# Redesigning a nanobody against an HMA domain-containing protein

The target is an HMA domain-containing protein from Pentapetalae.

Target sequence: MANVVELKVGLHCDECIKKILRAIKKIEDIETYDIDKQLSKVTVTGNVTTEEVIKVIHKVGKQASNWGQQEPSADNCYSYSV

Starting nanobody, numbered sequentially along the chain: EVQLQASGGGLVQAGGSLRLSCAASGRTFSIKEMAWFRQAPGKEREFVTAIDVKYGLASYTDSVKGRFTISRDNAKNTVYLEMNSLKPEDTAVYYCATLLRGLGKKGYRESKFNYWGQGTQVTVSS

Predicted complex (target, then binder):
Amino acid sequence: MANVVELKVGLHCDECIKKILRAIKKIEDIETYDIDKQLSKVTVTGNVTTEEVIKVIHKVGKQASNWGQQEPSADNCYSYSV
Amino acid sequence: EVQLQASGGGLVQAGGSLRLSCAASGRTFSIKEMAWFRQAPGKEREFVTAIDVKYGLASYTDSVKGRFTISRDNAKNTVYLEMNSLKPEDTAVYYCATLLRGLGKKGYRESKFNYWGQGTQVTVSS
Repeated sequence: MANVVELKVGLHCDECIKKILRAIKKIEDIETYDIDKQLSKVTVTGNVTTEEVIKVIHKVGKQASNWGQQEPSADNCYSYSV
Repeated sequence: EVQLQASGGGLVQAGGSLRLSCAASGRTFSIKEMAWFRQAPGKEREFVTAIDVKYGLASYTDSVKGRFTISRDNAKNTVYLEMNSLKPEDTAVYYCATLLRGLGKKGYRESKFNYWGQGTQVTVSS
């Protein structure tokens, strides 16, 4: 059963986005993905749940929330080591 | 429509190196990923490697990890495949291909790719 999962994720630089892409590509049941840096929005489709995708993103050190909830955790890209 | 031109193939001794190029033209703004496949005589075309053209995340089939490197030059709409430590079993026609959408881990099947280049022959002699 395919779902559309839409998340708000801090997407401030290409390295942050690359980490998130890598995490998403580890999920076997994802069929498609889209990343919108301007909206800080990650969309995936497949046999996955929102909670499942959030947990995978969290494992790589990034915050994510359901799209349309309160604002996401900011500045993960810039603040990770400085 | 996207046109793909692969080049750089040739004959090389085992242990040698080659660099393949795949240049894209046409409506290149629509390309999400570029990939290399290969087809040895009498075998099915198999996935070798892919790269996300915007963010640079590369994926490799297990048999080439550590030996092959895919890279991109977005100004030229070109991807490169640097092949090192070549083995006779790497002998094949190498094809480049494009995806117009992002696909998950198991999506690198031949049937999912939208545009294909002509192949370039790589021959590795023992």

All structures and binding effects described here were computed, not measured.

## Round 1: Tyr55→Leu/Leu103→Phe

With Tyr55→Leu/Leu103→Phe, the nanobody was predicted to bind more weakly than the starting baseline. Tyr55 in CDR2 had rested on the target's helix at Asp14, Ile17 and Leu21, while the backbone of Leu103 in CDR3 hydrogen-bonded to target Lys25. The variant could not be placed reliably, so neither change could be singled out.

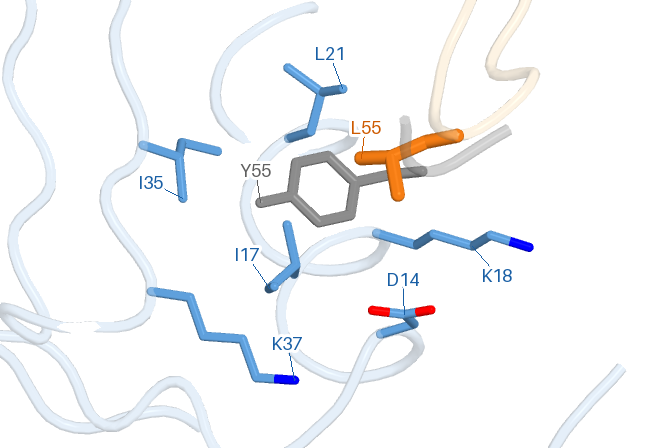
Tyr55→Leu near target Asp14, Ile17, Lys18 and Leu21, with the old side chain gray, the new one orange and target residues blue. These views use one predicted model apiece and draw its polar contacts as dashes; the text follows the consensus of the predictions, so the two can differ.

## Round 2: Gly102→Lys

Gly102→Lys came out behind in the prediction. This CDR3 glycine had made a main-chain hydrogen bond with Tyr33 on a target strand, and the lysine variant had no dependable binding mode. Lysine keeps the backbone groups for that bond, so the trouble may have been its charge or an altered loop conformation.

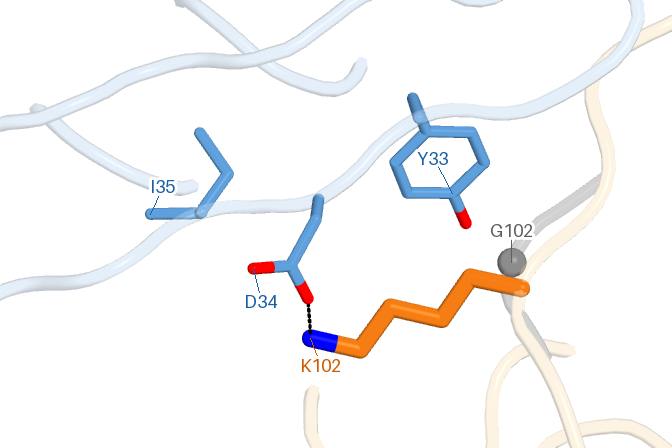
Gly102→Lys beside target Tyr33, Asp34 and Ile35.

## Round 3: Ser30→Ile/Leu57→Val/Gly104→Ser

Ser30→Ile/Leu57→Val/Gly104→Ser left predicted binding about level, and the baseline stayed. Binder position 30 in CDR1 made no lasting contact either way. In CDR2, Val57 retained leucine's packing on target Lys18, Leu21 and Arg22 but fell short of Lys25. In CDR3, Ser104 lay against target Ile30, giving up glycine's main-chain bond to target Glu31. Gains and losses may have cancelled.

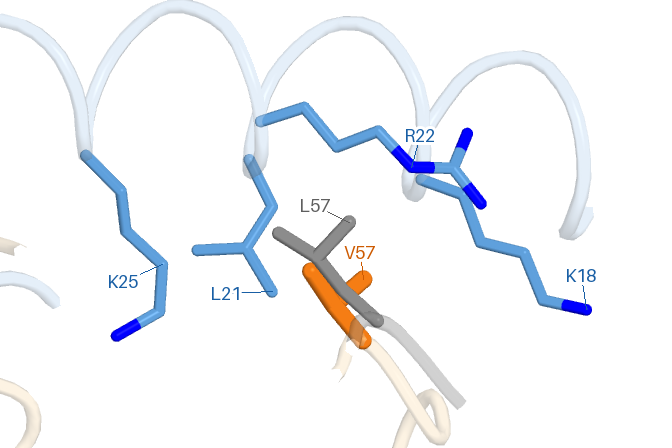
Leu57→Val against target Lys18, Leu21, Arg22 and Lys25.

## Round 4: Glu33→Lys

Glu33→Lys fell far behind in the prediction. The binder's Glu33, in CDR1, had formed a salt bridge with target Lys25 and a hydrogen bond to target Tyr33. No trustworthy pose emerged for the variant. Reversing the charge would put one lysine opposite another, probably turning attraction into repulsion.

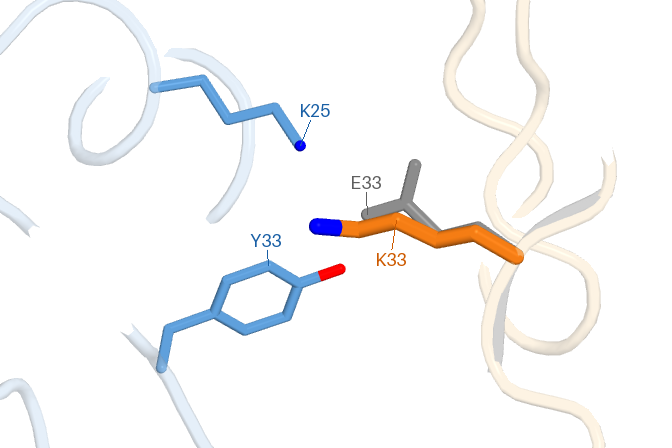
Glu33→Lys near target Lys25 and Tyr33, with the variant overlaid on the baseline pose.

## Round 5: Glu33→Phe

Glu33→Phe was also predicted to bind more weakly, though the drop was smaller than with lysine. Again the pose was uncertain. A phenyl ring can neither pair with the charge of target Lys25 nor replace the hydrogen bond to target Tyr33. The two substitutions together suggested that losing the carboxylate was costly, and that adding a positive charge cost more.

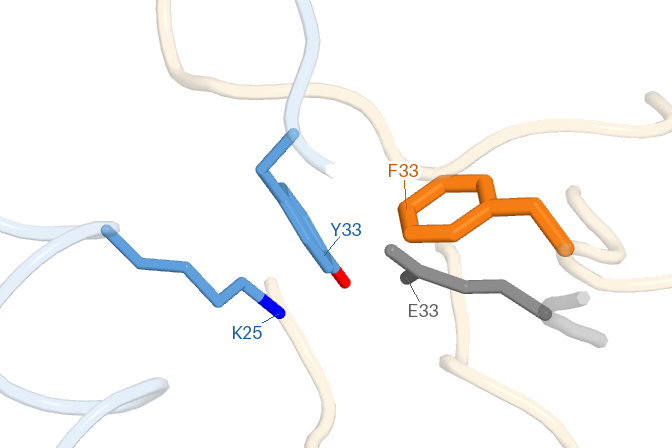
Glu33→Phe beside target Lys25 and Tyr33.

## Round 6: Asp52→Glu/Ala58→Pro/Gly104→Pro

The prediction for Asp52→Glu/Ala58→Pro/Gly104→Pro was essentially unchanged, and the changes were not kept. Glu52 in CDR2 still leaned on target Leu21 but lacked aspartate's hydrogen bond to target Tyr33. Binder position 58 stayed clear of the target, and Pro104, which has no amide hydrogen, lost glycine's bond to target Glu31.

The binder's Tyr55, Leu57 and Gly102 also let go of target Asp14, Lys25 and Tyr33, respectively. New hydrogen bonds from its Lys32 and Lys54 to the backbone of target Tyr33 and Ile35 may have compensated.

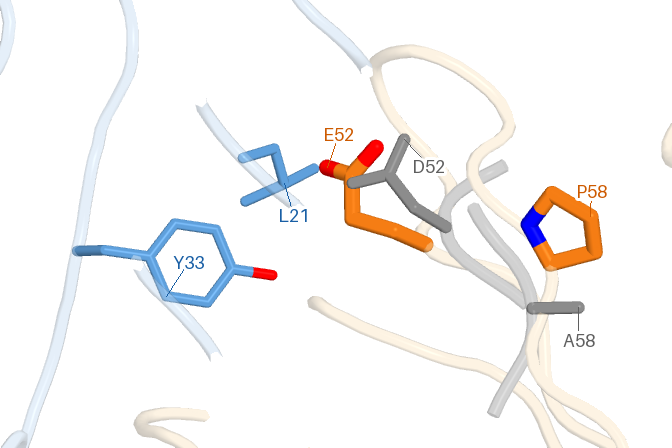
Asp52→Glu/Ala58→Pro, with target Leu21 and Tyr33.

## Round 7: Tyr55→Phe/Leu57→Arg

Tyr55→Phe/Leu57→Arg came out behind the baseline in the prediction. Both original residues had packed on the target helix, and the variant found no convincing pose. Arginine at binder position 57 would face target Lys18, Arg22 and Lys25, making repulsion plausible, although this round alone could not separate the changes.

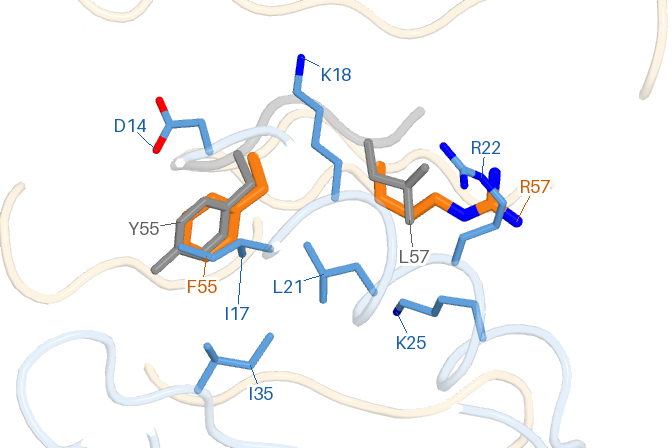
Tyr55→Phe/Leu57→Arg along target Asp14, Ile17, Lys18, Leu21, Arg22 and Lys25.

## Round 8: Tyr55→Phe

On its own, Tyr55→Phe made no appreciable difference to predicted binding and was not adopted. The ring still covered target Ile17 and Leu21 but no longer touched Asp14. The hydroxyl therefore seemed dispensable, which pointed to Arg57, alone or in combination, as the liability in round 7.

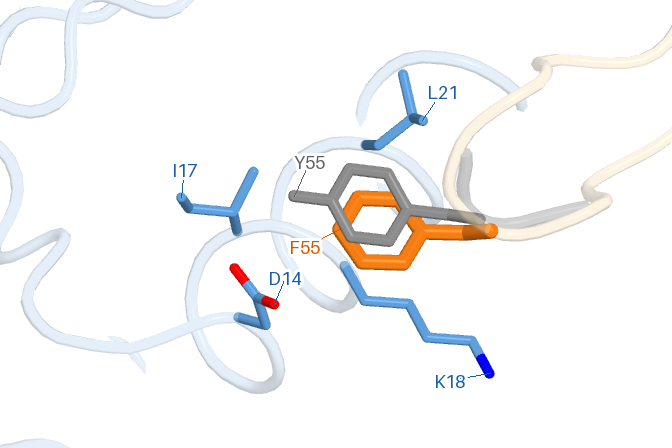
Tyr55→Phe near target Asp14, Ile17, Lys18 and Leu21, with the old binder overlaid on the new pose.

## Round 9: Tyr55→Ala

Tyr55→Ala roughly tied with the baseline in the prediction, so tyrosine stayed. Alanine touched only target Lys18, abandoning the packing on Asp14, Ile17 and Leu21. The contacts did not explain why this cost so little, but the ring apparently mattered less than its footprint suggested.

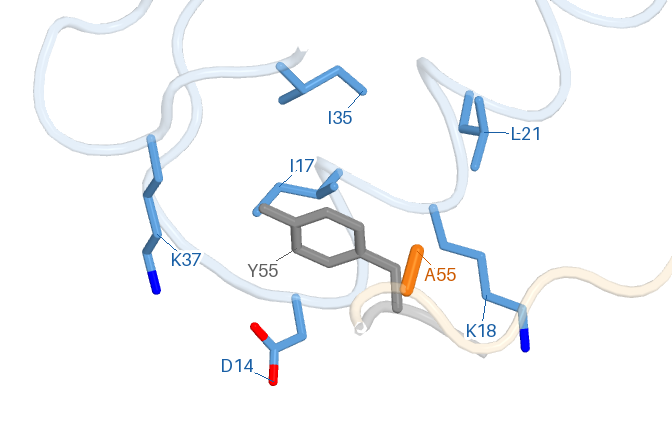
Tyr55→Ala near target Asp14, Ile17, Lys18 and Leu21.

## Round 10: Ser59→Thr/Tyr108→Phe

Weaker binding was predicted for Ser59→Thr/Tyr108→Phe. The binder's Ser59 in CDR2 had only grazed target Lys25, whereas Tyr108 in CDR3 had hydrogen-bonded to it. The variant's placement was unreliable. Loss of the tyrosine hydroxyl, a good partner for a lysine amino group, was the likelier cause, but a contribution from threonine could not be excluded.

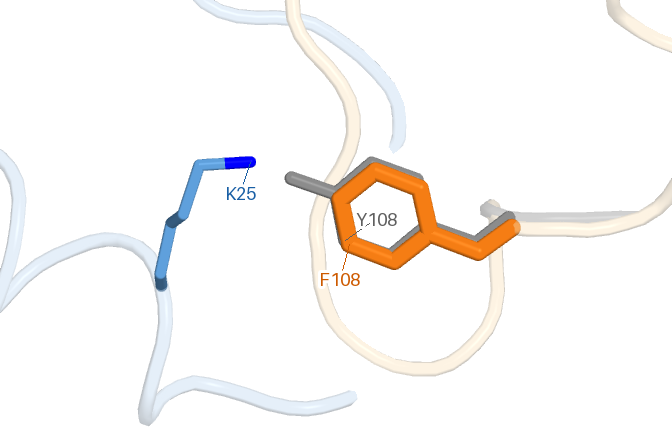
Tyr108→Phe beside target Lys25, with the variant overlaid on the baseline pose.

## Round 11: Leu57→Tyr

Leu57→Tyr came out neither ahead nor behind in the prediction, and the baseline held. Tyrosine covered the same target residues as leucine, Lys18, Leu21, Arg22 and Lys25, while the binder's Tyr55 slipped off target Asp14. This stretch of helix seemed to accept a large uncharged side chain without rewarding the extra bulk.

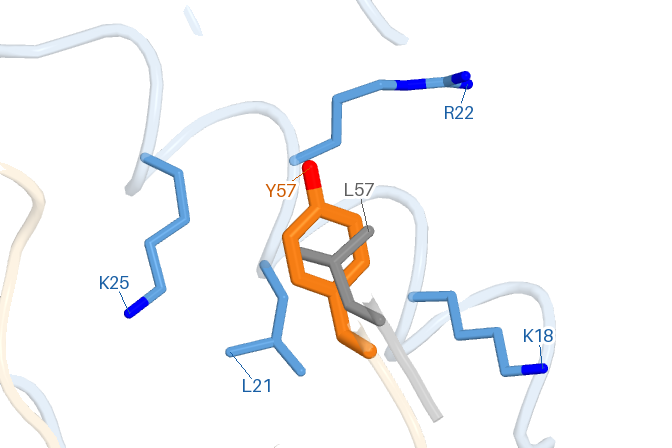
Leu57→Tyr against target Lys18, Leu21, Arg22 and Lys25.

## Round 12: Leu57→Arg/Tyr108→Asp

Leu57→Arg/Tyr108→Asp was predicted to bind much more weakly. With no credible pose, neither leucine's helix packing nor tyrosine's bond to target Lys25 had an identifiable replacement. Arginine again would face a basic surface. Aspartate might seem a natural partner for that lysine, but it is much shorter than tyrosine and may not have reached. Either change could have contributed.

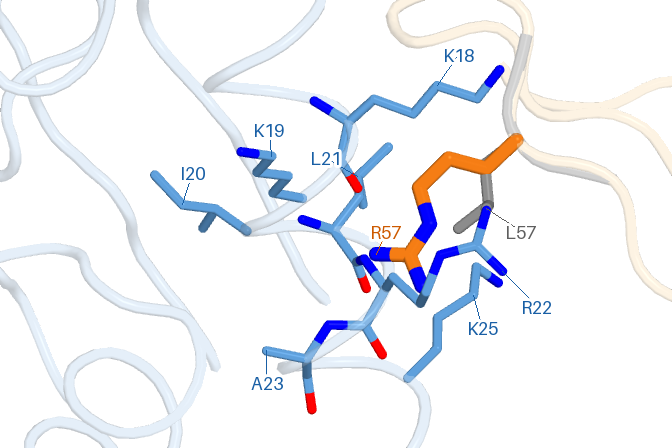
Leu57→Arg near target Lys18, Leu21, Arg22 and Lys25, with the variant overlaid on the baseline pose.

## Round 13: Leu57→Val

Leu57→Val alone came out ahead in the prediction and became the baseline. As in round 3, valine packed on target Lys18, Leu21 and Arg22 without reaching Lys25. The new contacts appeared in CDR3, where Lys105 settled against target Lys26 and Glu28 and made a main-chain bond with Ile30, while the binder's Lys106 stopped packing on target Glu28.

The smaller side chain may have let the nanobody seat its CDR3 more snugly. The companion changes in round 3 had presumably masked this benefit.

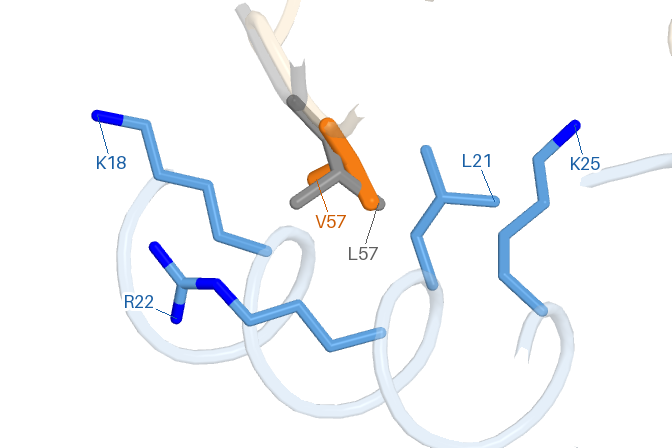
Leu57→Val beside target Lys18, Leu21, Arg22 and Lys25.

## Round 14: Tyr55→Arg/Tyr108→Asp

Tyr55→Arg/Tyr108→Asp trailed the new baseline by a wide margin in the prediction. The binder's Tyr55 had been lying across target Asp14, Ile17, Lys18 and Leu21, with Tyr108 still bonded to target Lys25. The variant's pose was unresolved. Arginine may have suited the partly hydrophobic patch poorly, but Asp108 was shared with the similarly large drop in round 12, making it a suspect too.

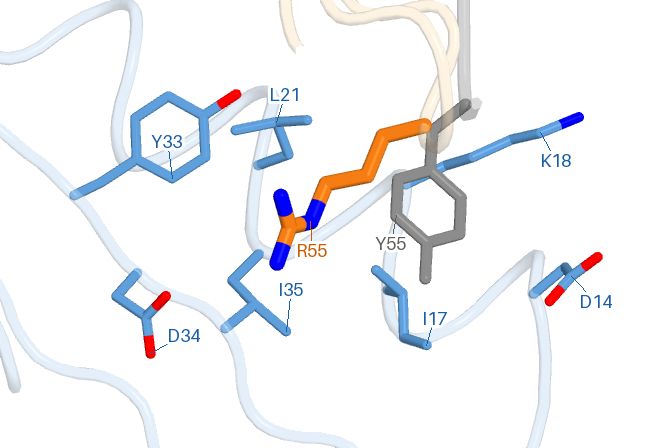
Tyr55→Arg near target Asp14, Ile17, Lys18 and Leu21, with the variant overlaid on the baseline pose.

## Round 15: Asp52→Glu/Gly102→Leu/Lys105→Arg

Asp52→Glu/Gly102→Leu/Lys105→Arg was predicted to bind more tightly, and all three changes were carried forward. Glu52 only brushed target Leu21 and Tyr33, and the hydrogen bonds from binder positions 33 and 52 to that tyrosine disappeared. Leu102 packed on the same tyrosine in place of glycine's main-chain bond. Arg105 kept the packing on target Glu28 and the backbone bond to Ile30, but lost lysine's salt bridge to Glu28 and contact with Lys26.

Hydrophobic cover for target Tyr33 may have outweighed these losses, though no change was isolated. Binder position 102 evidently had room for a side chain, despite the lysine result in round 2.

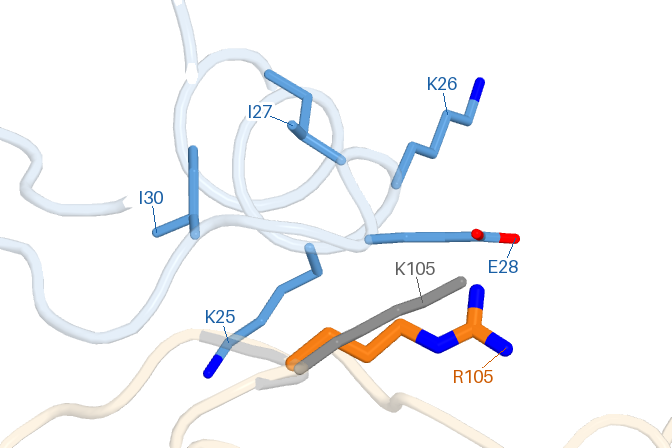
Lys105→Arg near target Lys25, Lys26, Ile27, Glu28 and Ile30.

## Round 16: Arg101→His/Tyr108→Trp/Arg109→Lys

A large loss in binding was predicted for Arg101→His/Tyr108→Trp/Arg109→Lys, all in CDR3. Arg101 had no persistent target contact, but Tyr108 had bonded to target Lys25 and Arg109 had formed a salt bridge with target Glu31. The variant could not be positioned with confidence. Tryptophan lacks the hydroxyl, and lysine keeps the charge without arginine's reach, so both polar interactions may have suffered.

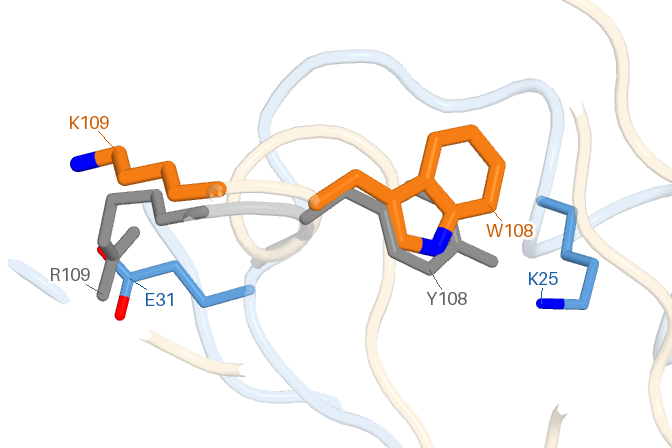
Tyr108→Trp/Arg109→Lys beside target Lys25 and Glu31.

## Round 17: Leu99→Ser/Lys106→Arg

Leu99→Ser/Lys106→Arg moved ahead in the prediction and became the baseline. Position 99 in CDR3 had no stable target contact before or after. Arg106 preserved lysine's packing and salt bridge with target Asp29 and its main-chain bond to Ile30, losing the backbone bond to Glu28 but adding packing on Glu31. The binder's Leu102 also gained a main-chain bond with target Tyr33.

Arginine's broad guanidinium group plausibly suited this acidic stretch, although Ser99 could have helped indirectly by reshaping the loop.

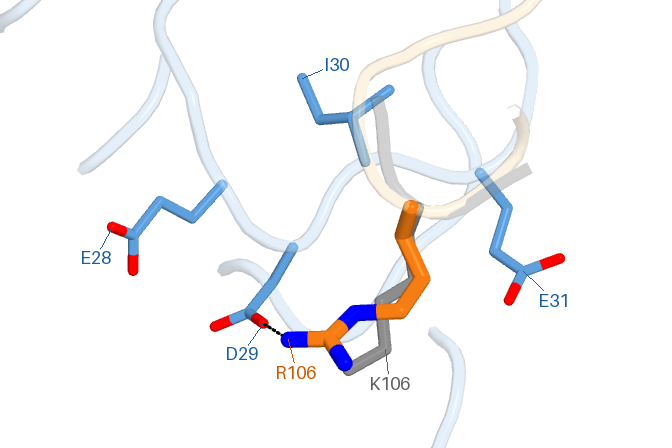
Lys106→Arg against target Glu28, Asp29, Ile30 and Glu31.

## Round 18: Val57→Glu/Leu103→Ser/Arg106→Lys

Val57→Glu/Leu103→Ser/Arg106→Lys landed far behind in the prediction and was discarded. Glu57 kept valine's packing on target Leu21 and Arg22 and added a salt bridge to Arg22. The binder's Lys32 gained another with target Asp34, while its Glu52 left target Leu21.

In CDR3, Ser103 lost the backbone bond to target Lys25 and only skimmed the surface. Lys106 rested on target Glu28, without arginine's hold on Asp29, Ile30 and Glu31. The new salt bridges apparently could not offset a loosened CDR3, though the blame could not be assigned to one change.

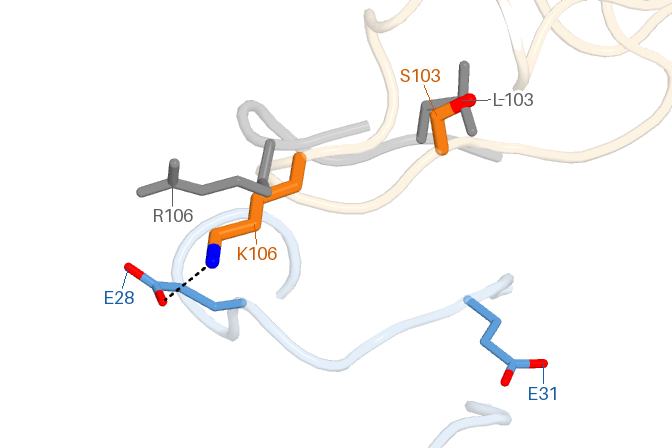
Arg106→Lys/Leu103→Ser with target Glu28 and Glu31, the old binder overlaid on the new pose.

## The final design

The best design was the baseline from round 17, carrying Asp52→Glu/Leu57→Val/Leu99→Ser/Gly102→Leu/Lys105→Arg/Lys106→Arg. It was predicted to bind far more tightly than the starting nanobody, with a confidently modelled interface.

Final sequence: EVQLQASGGGLVQAGGSLRLSCAASGRTFSIKEMAWFRQAPGKEREFVTAIEVKYGVASYTDSVKGRFTISRDNAKNTVYLEMNSLKPEDTAVYYCATSLRLLGRRGYRESKFNYWGQGTQVTVSS

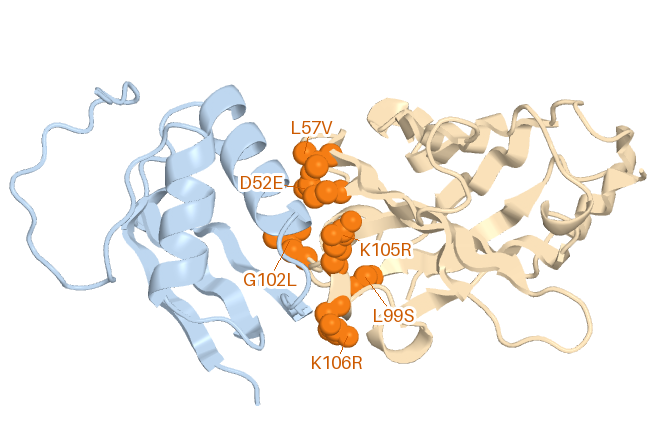
The final complex, with the target pale blue, the binder pale orange and side chains that differ from the start shown as orange spheres.

## What this target wants from a binder

The predictions favored polar partners around target Lys25: a salt bridge from the binder's Glu33, and hydrogen bonds from Tyr108 and the Leu103 backbone. The case for glutamate at 33 was the most direct. Every variant that replaced binder residue 103 or 108 also fell behind in the prediction, though always with other changes present.

Along the target's acidic loop and adjoining strand, the predictions favored a basic CDR3 that also paired through its backbone. The binder's Arg105 packed on target Glu28, Arg106 formed a salt bridge with Asp29, and Arg109 and Lys112 did so with Glu31. Main-chain bonds joined binder Leu102 to target Tyr33, Gly104 to Glu31, and Arg105 and Arg106 to Ile30. At binder position 102, hydrophobic leucine was part of a favored combination.

On the helix around target Leu21, compact, nonpolar valine at binder position 57 gave the only predicted gain traceable to a single change. Binder Glu52 and Tyr55 completed the packing there, with position 55 tolerating phenylalanine or alanine.

The predictions argued against lysine or phenylalanine at binder position 33 and lysine at 102. Less directly, they disfavored a charged residue at 57, the loss of Tyr108, and trading CDR3's hold for new salt bridges elsewhere.